The target is a bacterial ferredoxin, a small iron-sulfur protein that carries electrons. The binder is an 85-residue minibinder. Both the structures and the rankings here come from computation; nobody has measured whether any of these designs binds.

Target sequence: MSKMLMIYPNKCTGCRNCELACSFEHGGTFRPGATRVHTFTWEREGFAVPLMCQQCDDAACVNVCPTGAMHHGPAGSNLVELNPDLCIGCKLCVIACPFGSARYDSVTKSIAKCDTCAGAPQCVAMCPNAALEFVEDAEQTRSRKQVVADKFKTIFEEVN

Starting design: MLEYYEEELELAKEYLRKARESKSEEERRVNFHRYLRARNLAMGFWMLMKRDPDYDPEYDEELKRQIDEVKADGKDDYPEFWRHQ

Here is the predicted structure of the unmutated complex.
């Protein structure tokens, strides 16, 4: 049974611990290019959202990838995966992602995109308010995740 | 990392004071959000320090006490903060 990352914006304090954890996990130190989760904050509304790759079923990043480097994982995995050996650095996936969650990392010369830390997401472990959870994939959970993601996709496209 | 922890914890204390002194609901909400953000970021630096092999575990009790004190100080200040969602 595969799991998925859930975002609960009403519990997020905007502290960015998820960004720190993600950067250390994937880059070994804090640096912006290694972070695969990005927190958006609306202080006047008291609102913040940590946003990462939503592991889309119909993934724009997969659809635009010319080599198959960006591809869907095994059936039931809930992952969109990157094979760096096939990546040619074209950055089409960066442009295509409606969440801005695929980004080029010039240090590794590869695309930085959330992979759920291979089933052990450090962003969940470092979140002091449970704004991020790693939960069983269920039809109702998947539906709620897609509705929330569609709303953020619209907002992100307007500001970027 | 200890200096980042200390800086954020001091910011948290300052933002809590500013929230208490705020003259409008918007100002109070912004300052309380900043208090929560700084307080929780300090916790994150502490958790990262504990992962460093050079970290001295003698610090754990004092750092935990400091952050628990700041959390307790702001515990009841703005219970309605989370309702706007």
């Amino acid at each position: 049974m595969s799991k998925m990352l859930m975002i609960y914006p009403n519990k997020c304090t905007g502290c960015r611990n998820c960004e720190l954890a993600c950067s250390f996990e994937h880059g070994g130190t804090f640096r912006p290019g290694a972070t695969r989760v990005h927190t958006f904050t609306w202080e006047r509304e008291g609102f913040a959202v940590p946003l990462m790759c939503q592991q889309c079923d119909d993934a724009a990043c997969v659809n635009v990838c010319p080599t198959g480097a960006m591809h869907h994982g095994p059936a039931g995995s809930n992952l969109v995966e990157l094979n760096p050996d096939l990546c040619i650095g074209c950055k089409l996936c960066v442009i295509a992602c409606p969440f801005g969650s695929a980004r080029y990392d010039s240090v590794t010369k590869s695309i930085a995109k959330c992979d759920t830390c291979a089933g052990a997401p450090q962003c969940v472990a470092m979140c002091p308010n449970a704004a991020l959870e790693f939960v069983e994939d269920a039809e109702q959970t998947r539906s709620r995740k897609q509705v929330v993601a569609d709303k953020f996709k619209t907002i992100f496209e307007e500001v970027n | 990392m200890l200096e980042y922890y200390e800086e954020e914890l001091e910011l948290a204390k300052e933002y809590l004071r500013k929230a208490r002194e705020s003259k409008s609901e918007e100002e109070r909400r912004v300052n309380f959000h900043r208090y929560l953000r700084a307080r929780n970021l300090a916790m994150g630096f502490w958790m990262l320090m504990k992962r460093d092999p050079d970290y001295d575990p003698e610090y754990d009790e004092e750092l935990k006490r400091q952050i628990d004190e700041v959390k307790a100080d702001g515990k009841d200040d703005y219970p309605e903060f989370w309702r706007h969602q």

The starting design lays its second helix, the binder's main contact surface, across the target. At one end, the binder's Glu26 forms a salt bridge with the target's Arg44, Arg29 hydrogen-bonds to the backbone of Arg44 and lies against Gly46, and Val30 rests on Glu43. His33 hydrogen-bonds to the backbone of Thr13 and also touches Gly46. Arg34 and Arg37 both pair with the target's acidic Glu43, and Leu36 covers Thr13. Midway, Asn40 hydrogen-bonds to Thr13, touches Cys15 and Pro128, and makes a further hydrogen bond to Asn17 through its own backbone. Beyond it, Met43 meets Pro128, Phe45 meets Leu20, and Met47 and Leu48 reach Met126, with Leu48 also on Phe24. Arg51 hydrogen-bonds to Gln122. From the third helix, Phe81 touches Gly46 and Trp82 covers Asn10 to Thr13; the terminal Gln85 reaches Asn10 and Phe47. This design is the first baseline.

## Design 1: positions 37, 47 and 82

p.Arg37Glu/p.Met47Lys/p.Trp82Tyr ranks lower than the baseline, which stays in place. In the baseline, binder Arg37 lies against the target's Gly14 and Cys15 and forms a salt bridge with Glu43. Glu37 keeps the first two contacts but sets a negative charge near that same glutamate, and this repulsion probably contributes. Lys47 still touches Met126, while Tyr82 has no steady contact where Trp82 covered four residues. Arg29 also loses Gly46, and Gln85 loses Phe47. The three mutations come together, so their shares can't be separated.

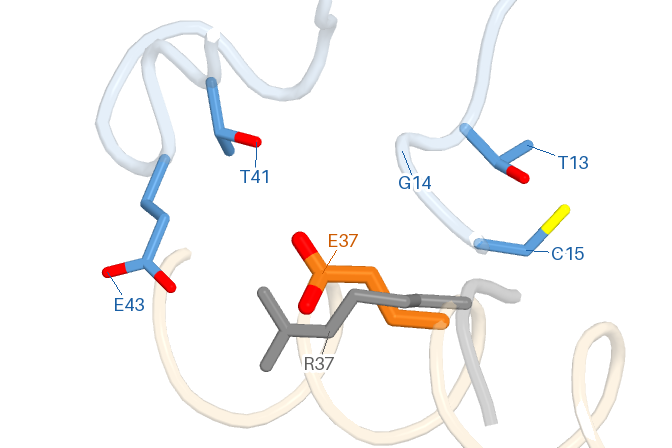
Close-up of p.Arg37Glu near the target's Thr13, Gly14, Cys15, Thr41 and Glu43, with the old side chain in gray, the new one in orange and target residues in blue. The close-ups each come from a single predicted structure, whose polar contacts are dashed; some don't hold up in repeat predictions, and the text doesn't count them.

## Design 2: positions 30, 33 and 41

p.Val30Leu/p.His33Trp/p.Leu41Ala is predicted to bind more tightly than the baseline and replaces it. His33 touched the target's Gly46 and hydrogen-bonded to the backbone of Thr13. Trp33 lies against Thr13, Gly46 and Phe47, and its side chain hydrogen-bonds to the backbone of Gly46. A larger aromatic surface here may be part of the gain. Leu30 has only light contact with Glu43 and Arg44, and Ala41 touches Cys15 and Asn17 as lightly as Leu41 did. There are losses too: Glu26 no longer pairs with Arg44, and Arg29 gives up its contacts with Arg44 and Gly46 for a hydrogen bond to the backbone of Glu45.

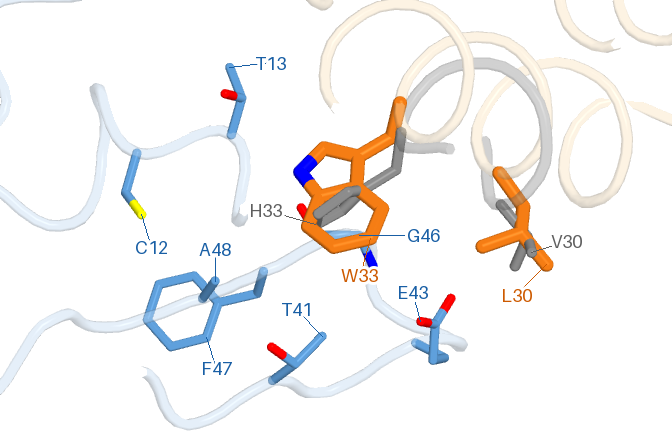
Close-up of p.His33Trp and p.Val30Leu near the target's Thr13, Glu43, Gly46, Phe47 and Ala48.

## Design 3: positions 30, 37 and 40

p.Leu30Val/p.Arg37Glu/p.Asn40Phe ranks far lower, and the baseline is kept. The model can't place this variant reliably, so its new contacts can't be read. What is at stake is clear from the baseline: the salt bridge from binder Arg37 to target Glu43, and Asn40's hydrogen bond to Thr13. Glutamate reverses the charge at 37 and phenylalanine is nonpolar at 40, so both changes plausibly hurt. Leu30 had only a light hold on Glu43 and Arg44.

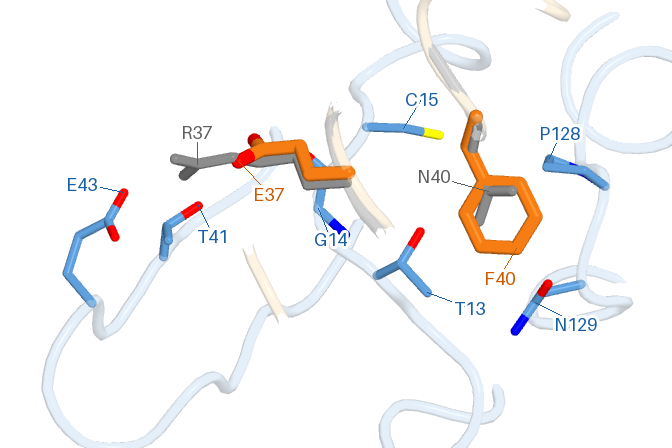
Close-up of p.Asn40Phe and p.Arg37Glu, laid onto the earlier design's pose, near the target's Thr13, Gly14, Cys15, Glu43 and Pro128.

## Design 4: positions 26 and 40

p.Glu26Tyr/p.Asn40Phe is predicted to destabilize the complex by a large margin, so the baseline doesn't change. In the baseline, Glu26 has no steady contact with the target, whereas Asn40 hydrogen-bonds to Thr13, touches Cys15 and Pro128, and bonds to Asn17 through its backbone. Phenylalanine's side chain can't hydrogen-bond to Thr13 as asparagine's does, which may explain much of the drop. Again the predicted placement is too uncertain to show what either new side chain does, and Tyr26 can't be ruled out as a cause.

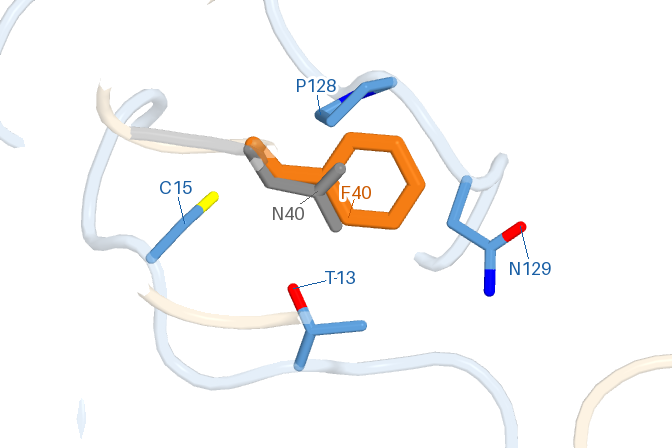
Close-up of p.Asn40Phe near the target's Thr13, Cys15, Pro128 and Asn129.

## Design 5: positions 37 and 48

p.Arg37Met/p.Leu48Gln is computed to be strongly unfavorable, and the baseline carries on. Binder Arg37 touches Thr13 and Gly14 and pairs with Glu43; Leu48 sits among the target's Leu20, Phe24 and Met126. Methionine has no charge to offer Glu43, and glutamine puts a polar group among greasy neighbors, so either loss could matter. The variant's pose is not dependable enough to tell them apart.

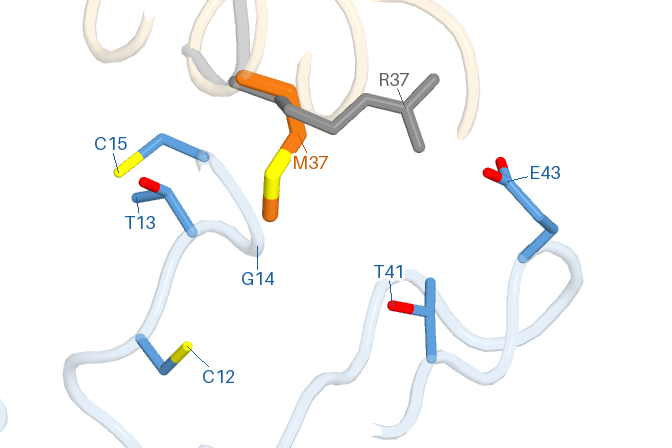
Close-up of p.Arg37Met, laid onto the earlier design's pose, near the target's Thr13, Gly14, Cys15 and Glu43.

## Design 6: positions 33, 36 and 44

p.Trp33Tyr/p.Leu36Gln/p.Gly44Ser ranks far below the baseline, which remains. Trp33 covers the target's Thr13, Gly46 and Phe47 and hydrogen-bonds to the backbone of Gly46. Leu36 rests on Thr13, and Gly44 comes only lightly against Asn17 and Met126. Tyrosine is aromatic but smaller than tryptophan, so some coverage is probably lost. With no reliable pose for the variant, the damage can't be assigned to one position.

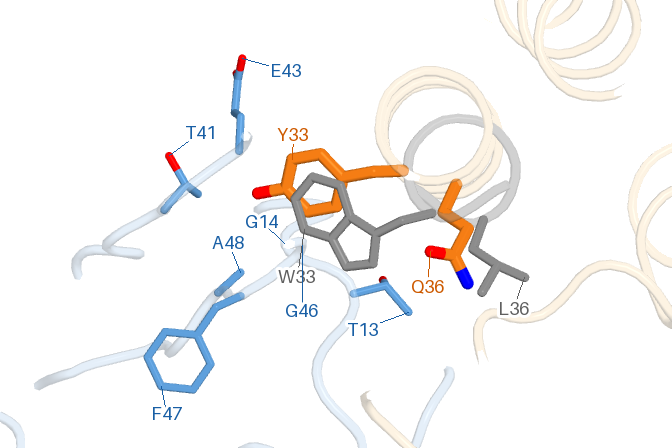
Close-up of p.Trp33Tyr and p.Leu36Gln near the target's Thr13, Glu43, Gly46, Phe47 and Ala48.

## Design 7: positions 34 and 48

p.Arg34Glu/p.Leu48Lys is expected to hurt, and the baseline holds. Arg34 loses its salt bridge with target Glu43, and Glu34 finds no steady contact. Leu48 leaves Leu20, Phe24 and Met126; Lys48 instead hydrogen-bonds to the backbones of Asn10 and Cys12 and lies against Thr13. The binder as a whole settles in a different pose, so this isn't a clean test of either position. A charged lysine is probably a poor match for the greasy patch that Leu48 occupied.

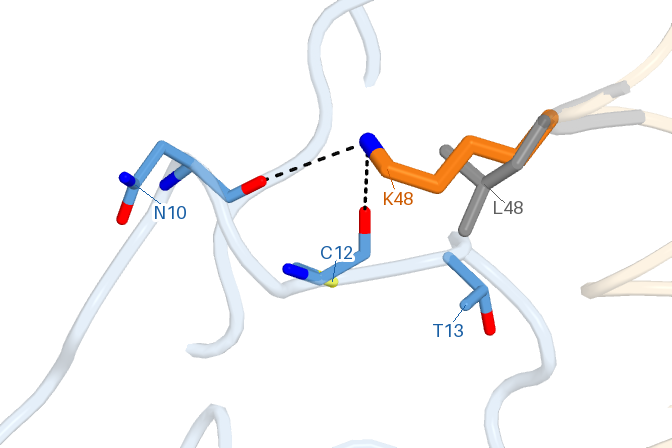
Close-up of p.Leu48Lys near the target's Asn10, Cys12 and Thr13, with the old binder laid onto the new pose.

## Design 8: positions 30 and 36

p.Leu30Gly/p.Leu36Phe is predicted to bind far more weakly than the baseline, which isn't replaced. Gly30 loses the light contact that Leu30 had with the target's Glu43 and Arg44, while Phe36 still rests on Thr13 as Leu36 did. Arg29 also loses its hydrogen bond to the backbone of Glu45. These are modest changes for so large a drop. Glycine tends to loosen helices, which may add to it, but the contacts alone don't settle the matter.

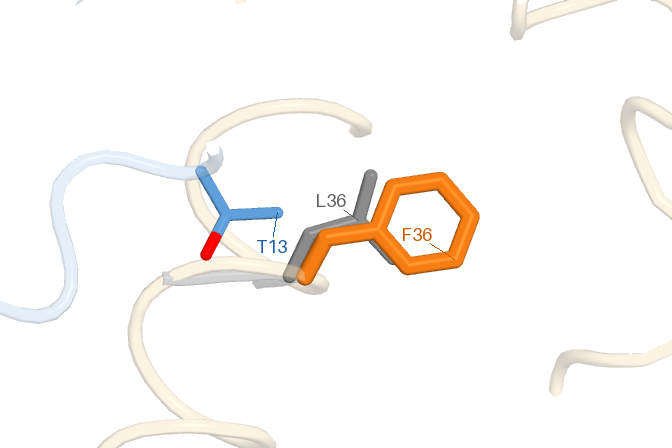
Close-up of p.Leu36Phe near the target's Thr13.

## Design 9: positions 34 and 44

p.Arg34Asn/p.Gly44Glu ranks far lower than the baseline, which stays. Asparagine has no charge with which to keep Arg34's salt bridge to target Glu43. At 44, glycine only grazes Asn17 and Met126, and glutamate brings both bulk and charge to that spot, a likely problem. The model is unsure where this variant sits, so the balance between the two mutations is open.

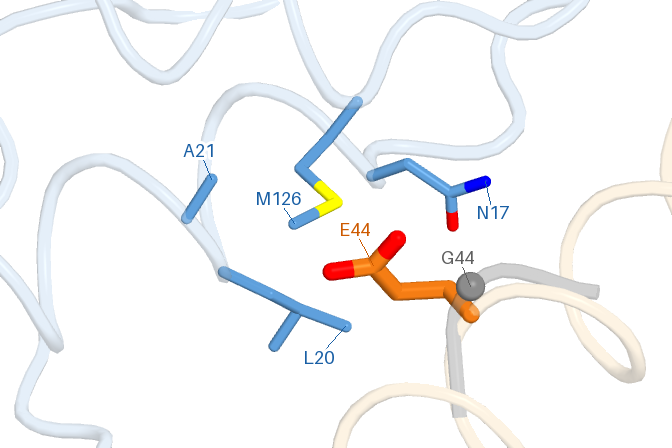
Close-up of p.Gly44Glu near the target's Asn17, Leu20, Ala21 and Met126.

## Design 10: positions 55 and 74

p.Tyr55Phe/p.Gly74Ala ranks higher than the baseline and takes its place. Neither position, in a loop and in the third helix respectively, has steady contact with the target before or after. The one recorded change at the interface is a loss, Arg29's hydrogen bond to the backbone of Glu45. The contacts therefore don't explain the gain. Alanine favors helices more than glycine does, so a steadier binder is one possibility.

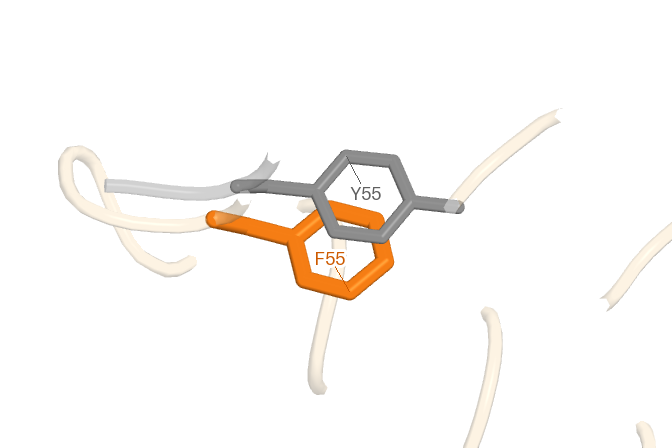
Close-up of p.Tyr55Phe, with no target residue near enough to be drawn.

## Design 11: positions 29, 30 and 81

p.Arg29Thr/p.Leu30Ile/p.Phe81Glu ranks about level with the baseline, so nothing is carried forward. Arg29 has no steady contact in this baseline, and neither does Thr29. Leu30's light touches on Glu43 through Gly46 become a firmer contact between Ile30 and Glu45. Phe81 gives up a slight contact with Asn10, while Arg34 gains a hydrogen bond to the backbone of Glu43. Small gains and losses may simply offset each other.

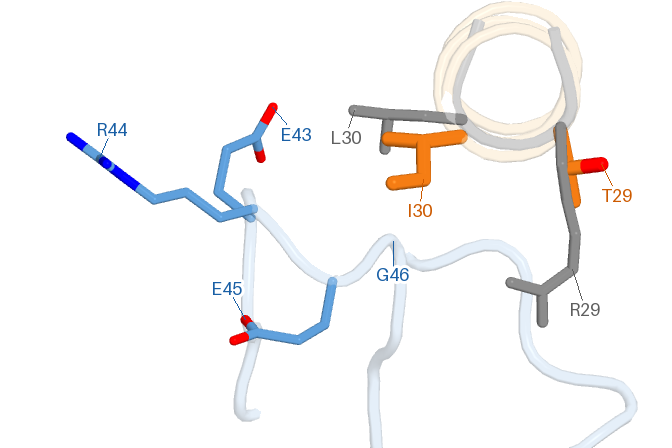
Close-up of p.Leu30Ile and p.Arg29Thr near the target's Glu43, Arg44, Glu45 and Gly46.

## Design 12: positions 29, 37 and 41

p.Arg29Lys/p.Arg37Lys/p.Ala41Trp is predicted to destabilize the complex severely; the baseline survives. Lysine keeps the positive charge at 29, which has no steady contact, and at 37, where arginine pairs with target Glu43. Ala41 lies lightly against Cys15 and Asn17, and tryptophan is far larger, so crowding there is a plausible cause. No trustworthy pose exists to confirm it, and Lys37 may contribute.

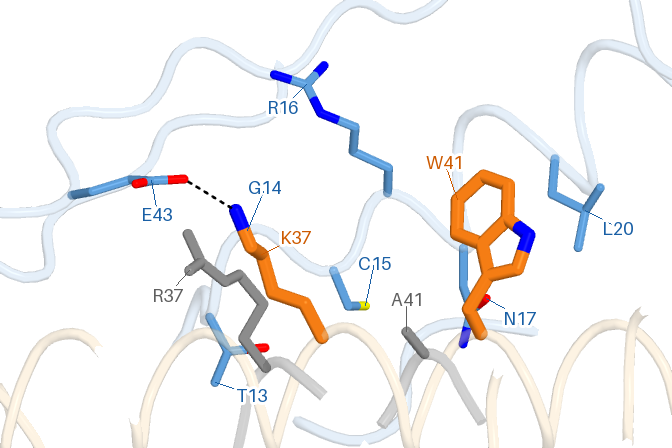
Close-up of p.Arg37Lys and p.Ala41Trp near the target's Gly14, Cys15, Asn17, Leu20 and Glu43.

## Design 13: positions 34, 45 and 81

p.Arg34Phe/p.Phe45Tyr/p.Phe81Leu comes out roughly even with the baseline, which is retained. Phe34 loses the salt bridge but still lies against target Glu43, and Tyr45 keeps Phe45's contact with Leu20. Leu81 drops a slight touch on Asn10. Elsewhere, Trp33 adds Gly14 and Ala48 while Met1 leaves Phe24. The added contacts of Trp33 may make up for what is lost.

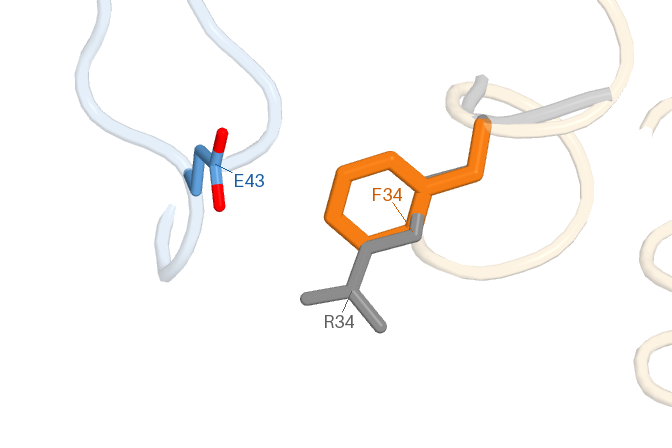
Close-up of p.Arg34Phe near the target's Glu43.

## Design 14: positions 36 and 45

p.Leu36Phe/p.Phe45Met is computed to be unfavorable, and the baseline stands. Both new side chains keep their predecessors' partners: Phe36 rests on the target's Thr13 and Met45 on Leu20. Met1 and Leu48 move from Phe24 to Phe30. Methionine lacks the aromatic ring that Phe45 presents to Leu20, which may matter, but the contacts don't single out a cause.

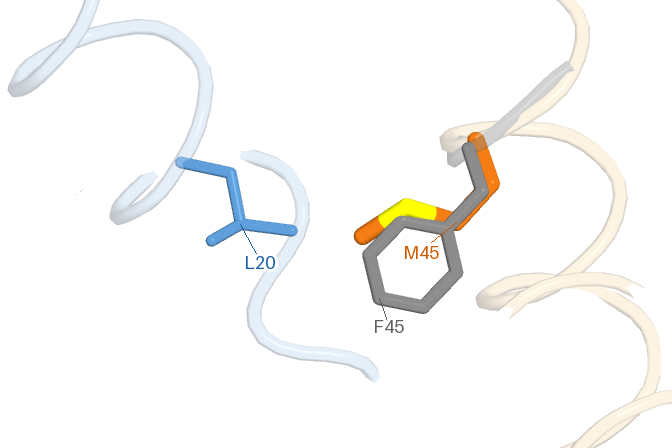
Close-up of p.Phe45Met near the target's Leu20.

## Design 15: positions 34, 44 and 48

p.Arg34Gln/p.Gly44Leu/p.Leu48Ile ranks far lower, leaving the baseline as it was. Glutamine can't keep Arg34's salt bridge with Glu43. Leu44 is much bulkier than the glycine that lightly meets Asn17 and Met126, and crowding there is a reasonable suspicion. Ile48 is still greasy, like the leucine it replaces beside Leu20, Phe24 and Met126. The variant's placement is too doubtful to divide the blame.

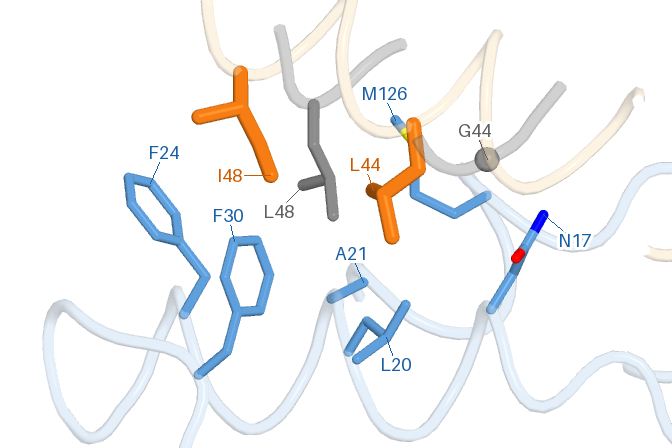
Close-up of p.Gly44Leu and p.Leu48Ile near the target's Asn17, Leu20, Phe24, Phe30 and Met126.

## Design 16: positions 37, 43 and 72

p.Arg37Gln/p.Met43Leu/p.Ala72Gly makes almost no difference to the ranking, and the baseline continues. Gln37 gives up the salt bridge with target Glu43 but still lies against Thr13 and Gly14, and its side chain hydrogen-bonds to the backbone of Thr13. That new polar contact may compensate. Leu43 touches Pro128 as lightly as Met43 did, and position 72 has no steady contact either way. Arg29 gains a hydrogen bond to the backbone of Glu45, and Trp82 gains Asn129.

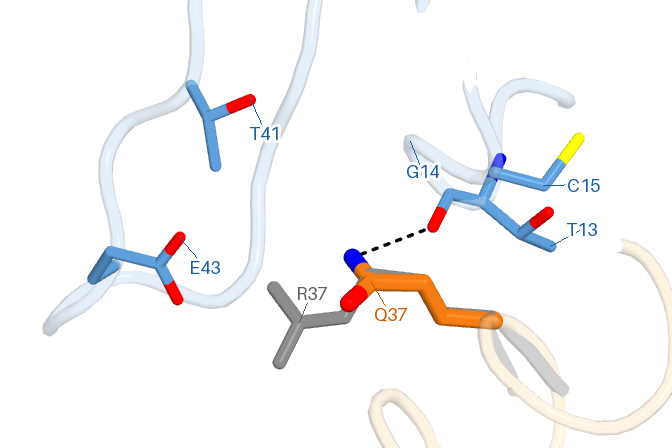
Close-up of p.Arg37Gln near the target's Thr13, Gly14, Cys15, Thr41 and Glu43.

## Design 17: positions 25, 61 and 78

p.Glu25Lys/p.Glu61Ala/p.Tyr78Glu is expected to help, and it becomes the new baseline. None of the three positions has steady contact with the target, before or after. Trp82 gains a contact with Asn129, but nothing recorded links that directly to any one mutation. The contacts leave the improvement largely unexplained.

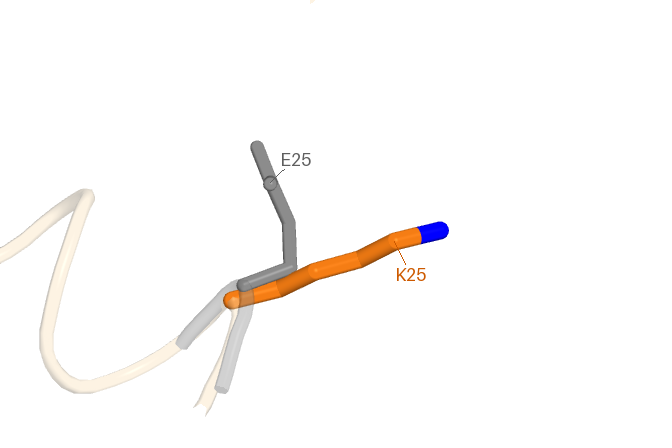
Close-up of p.Glu25Lys, with no target residue near enough to be drawn.

## The best design

The best design overall is design 17, which carries the mutations of designs 2, 10 and 17 and ranks far higher than the starting design. Its predicted interface is confident. Trp33 now touches Thr13, Gly46, Phe47 and Ala48 and hydrogen-bonds to the backbones of Cys12 and Gly46. Arg34 and Arg37 pair with Glu43, and Asn40 hydrogen-bonds to Thr13 and Asn129.

Final design: MLEYYEEELELAKEYLRKARESKSKEERRLNFWRYLRARNAAMGFWMLMKRDPDFDPEYDAELKRQIDEVKADAKDDEPEFWRHQ

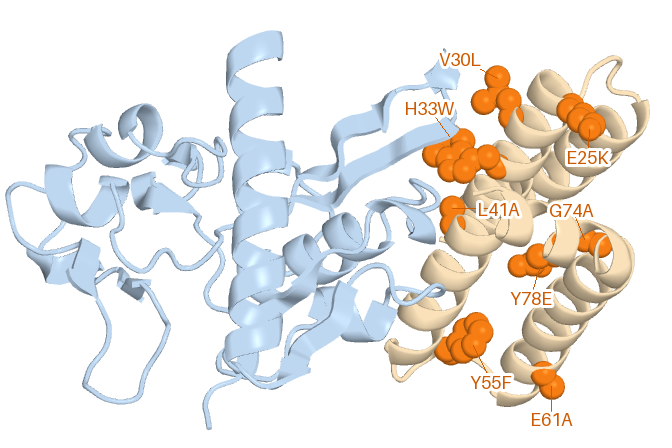
The whole final complex, with the target in pale blue, the binder in pale orange and the side chains that differ from the start as orange spheres.

## What this target wants from a binder

The predictions favor a second helix that matches a mixed surface. Position 33 suits a large aromatic: tryptophan arrives with a gain, and the design that trims it to tyrosine falls far, though both changes have company. Position 40 suits asparagine, which bonds to Thr13; both designs with phenylalanine there drop steeply. Position 48 suits leucine against Leu20, Phe24 and Met126. Designs with glutamine, lysine or isoleucine there all rank lower, always alongside other mutations.

Near target Glu43, position 37 favors arginine, and glutamine is tolerated. Designs with glutamate, methionine or lysine rank lower, so positive charge alone may not be enough. Position 34 is less clear: phenylalanine holds level, while designs with glutamate, asparagine or glutamine fall. Glutamate near Glu43 is best avoided at either position.

Small residues look safest at 44, where every design with a larger side chain falls far, and probably at 41, where tryptophan accompanies a large drop. Leucine is the safer choice at 36. At 45, an aromatic is the better bet, since tyrosine holds level and the design with methionine slips. Position 81 tolerates change. Finally, two of the improvements come from mutations away from the interface, so residues that never touch the target also deserve attention, even where the reason for the gain is unknown.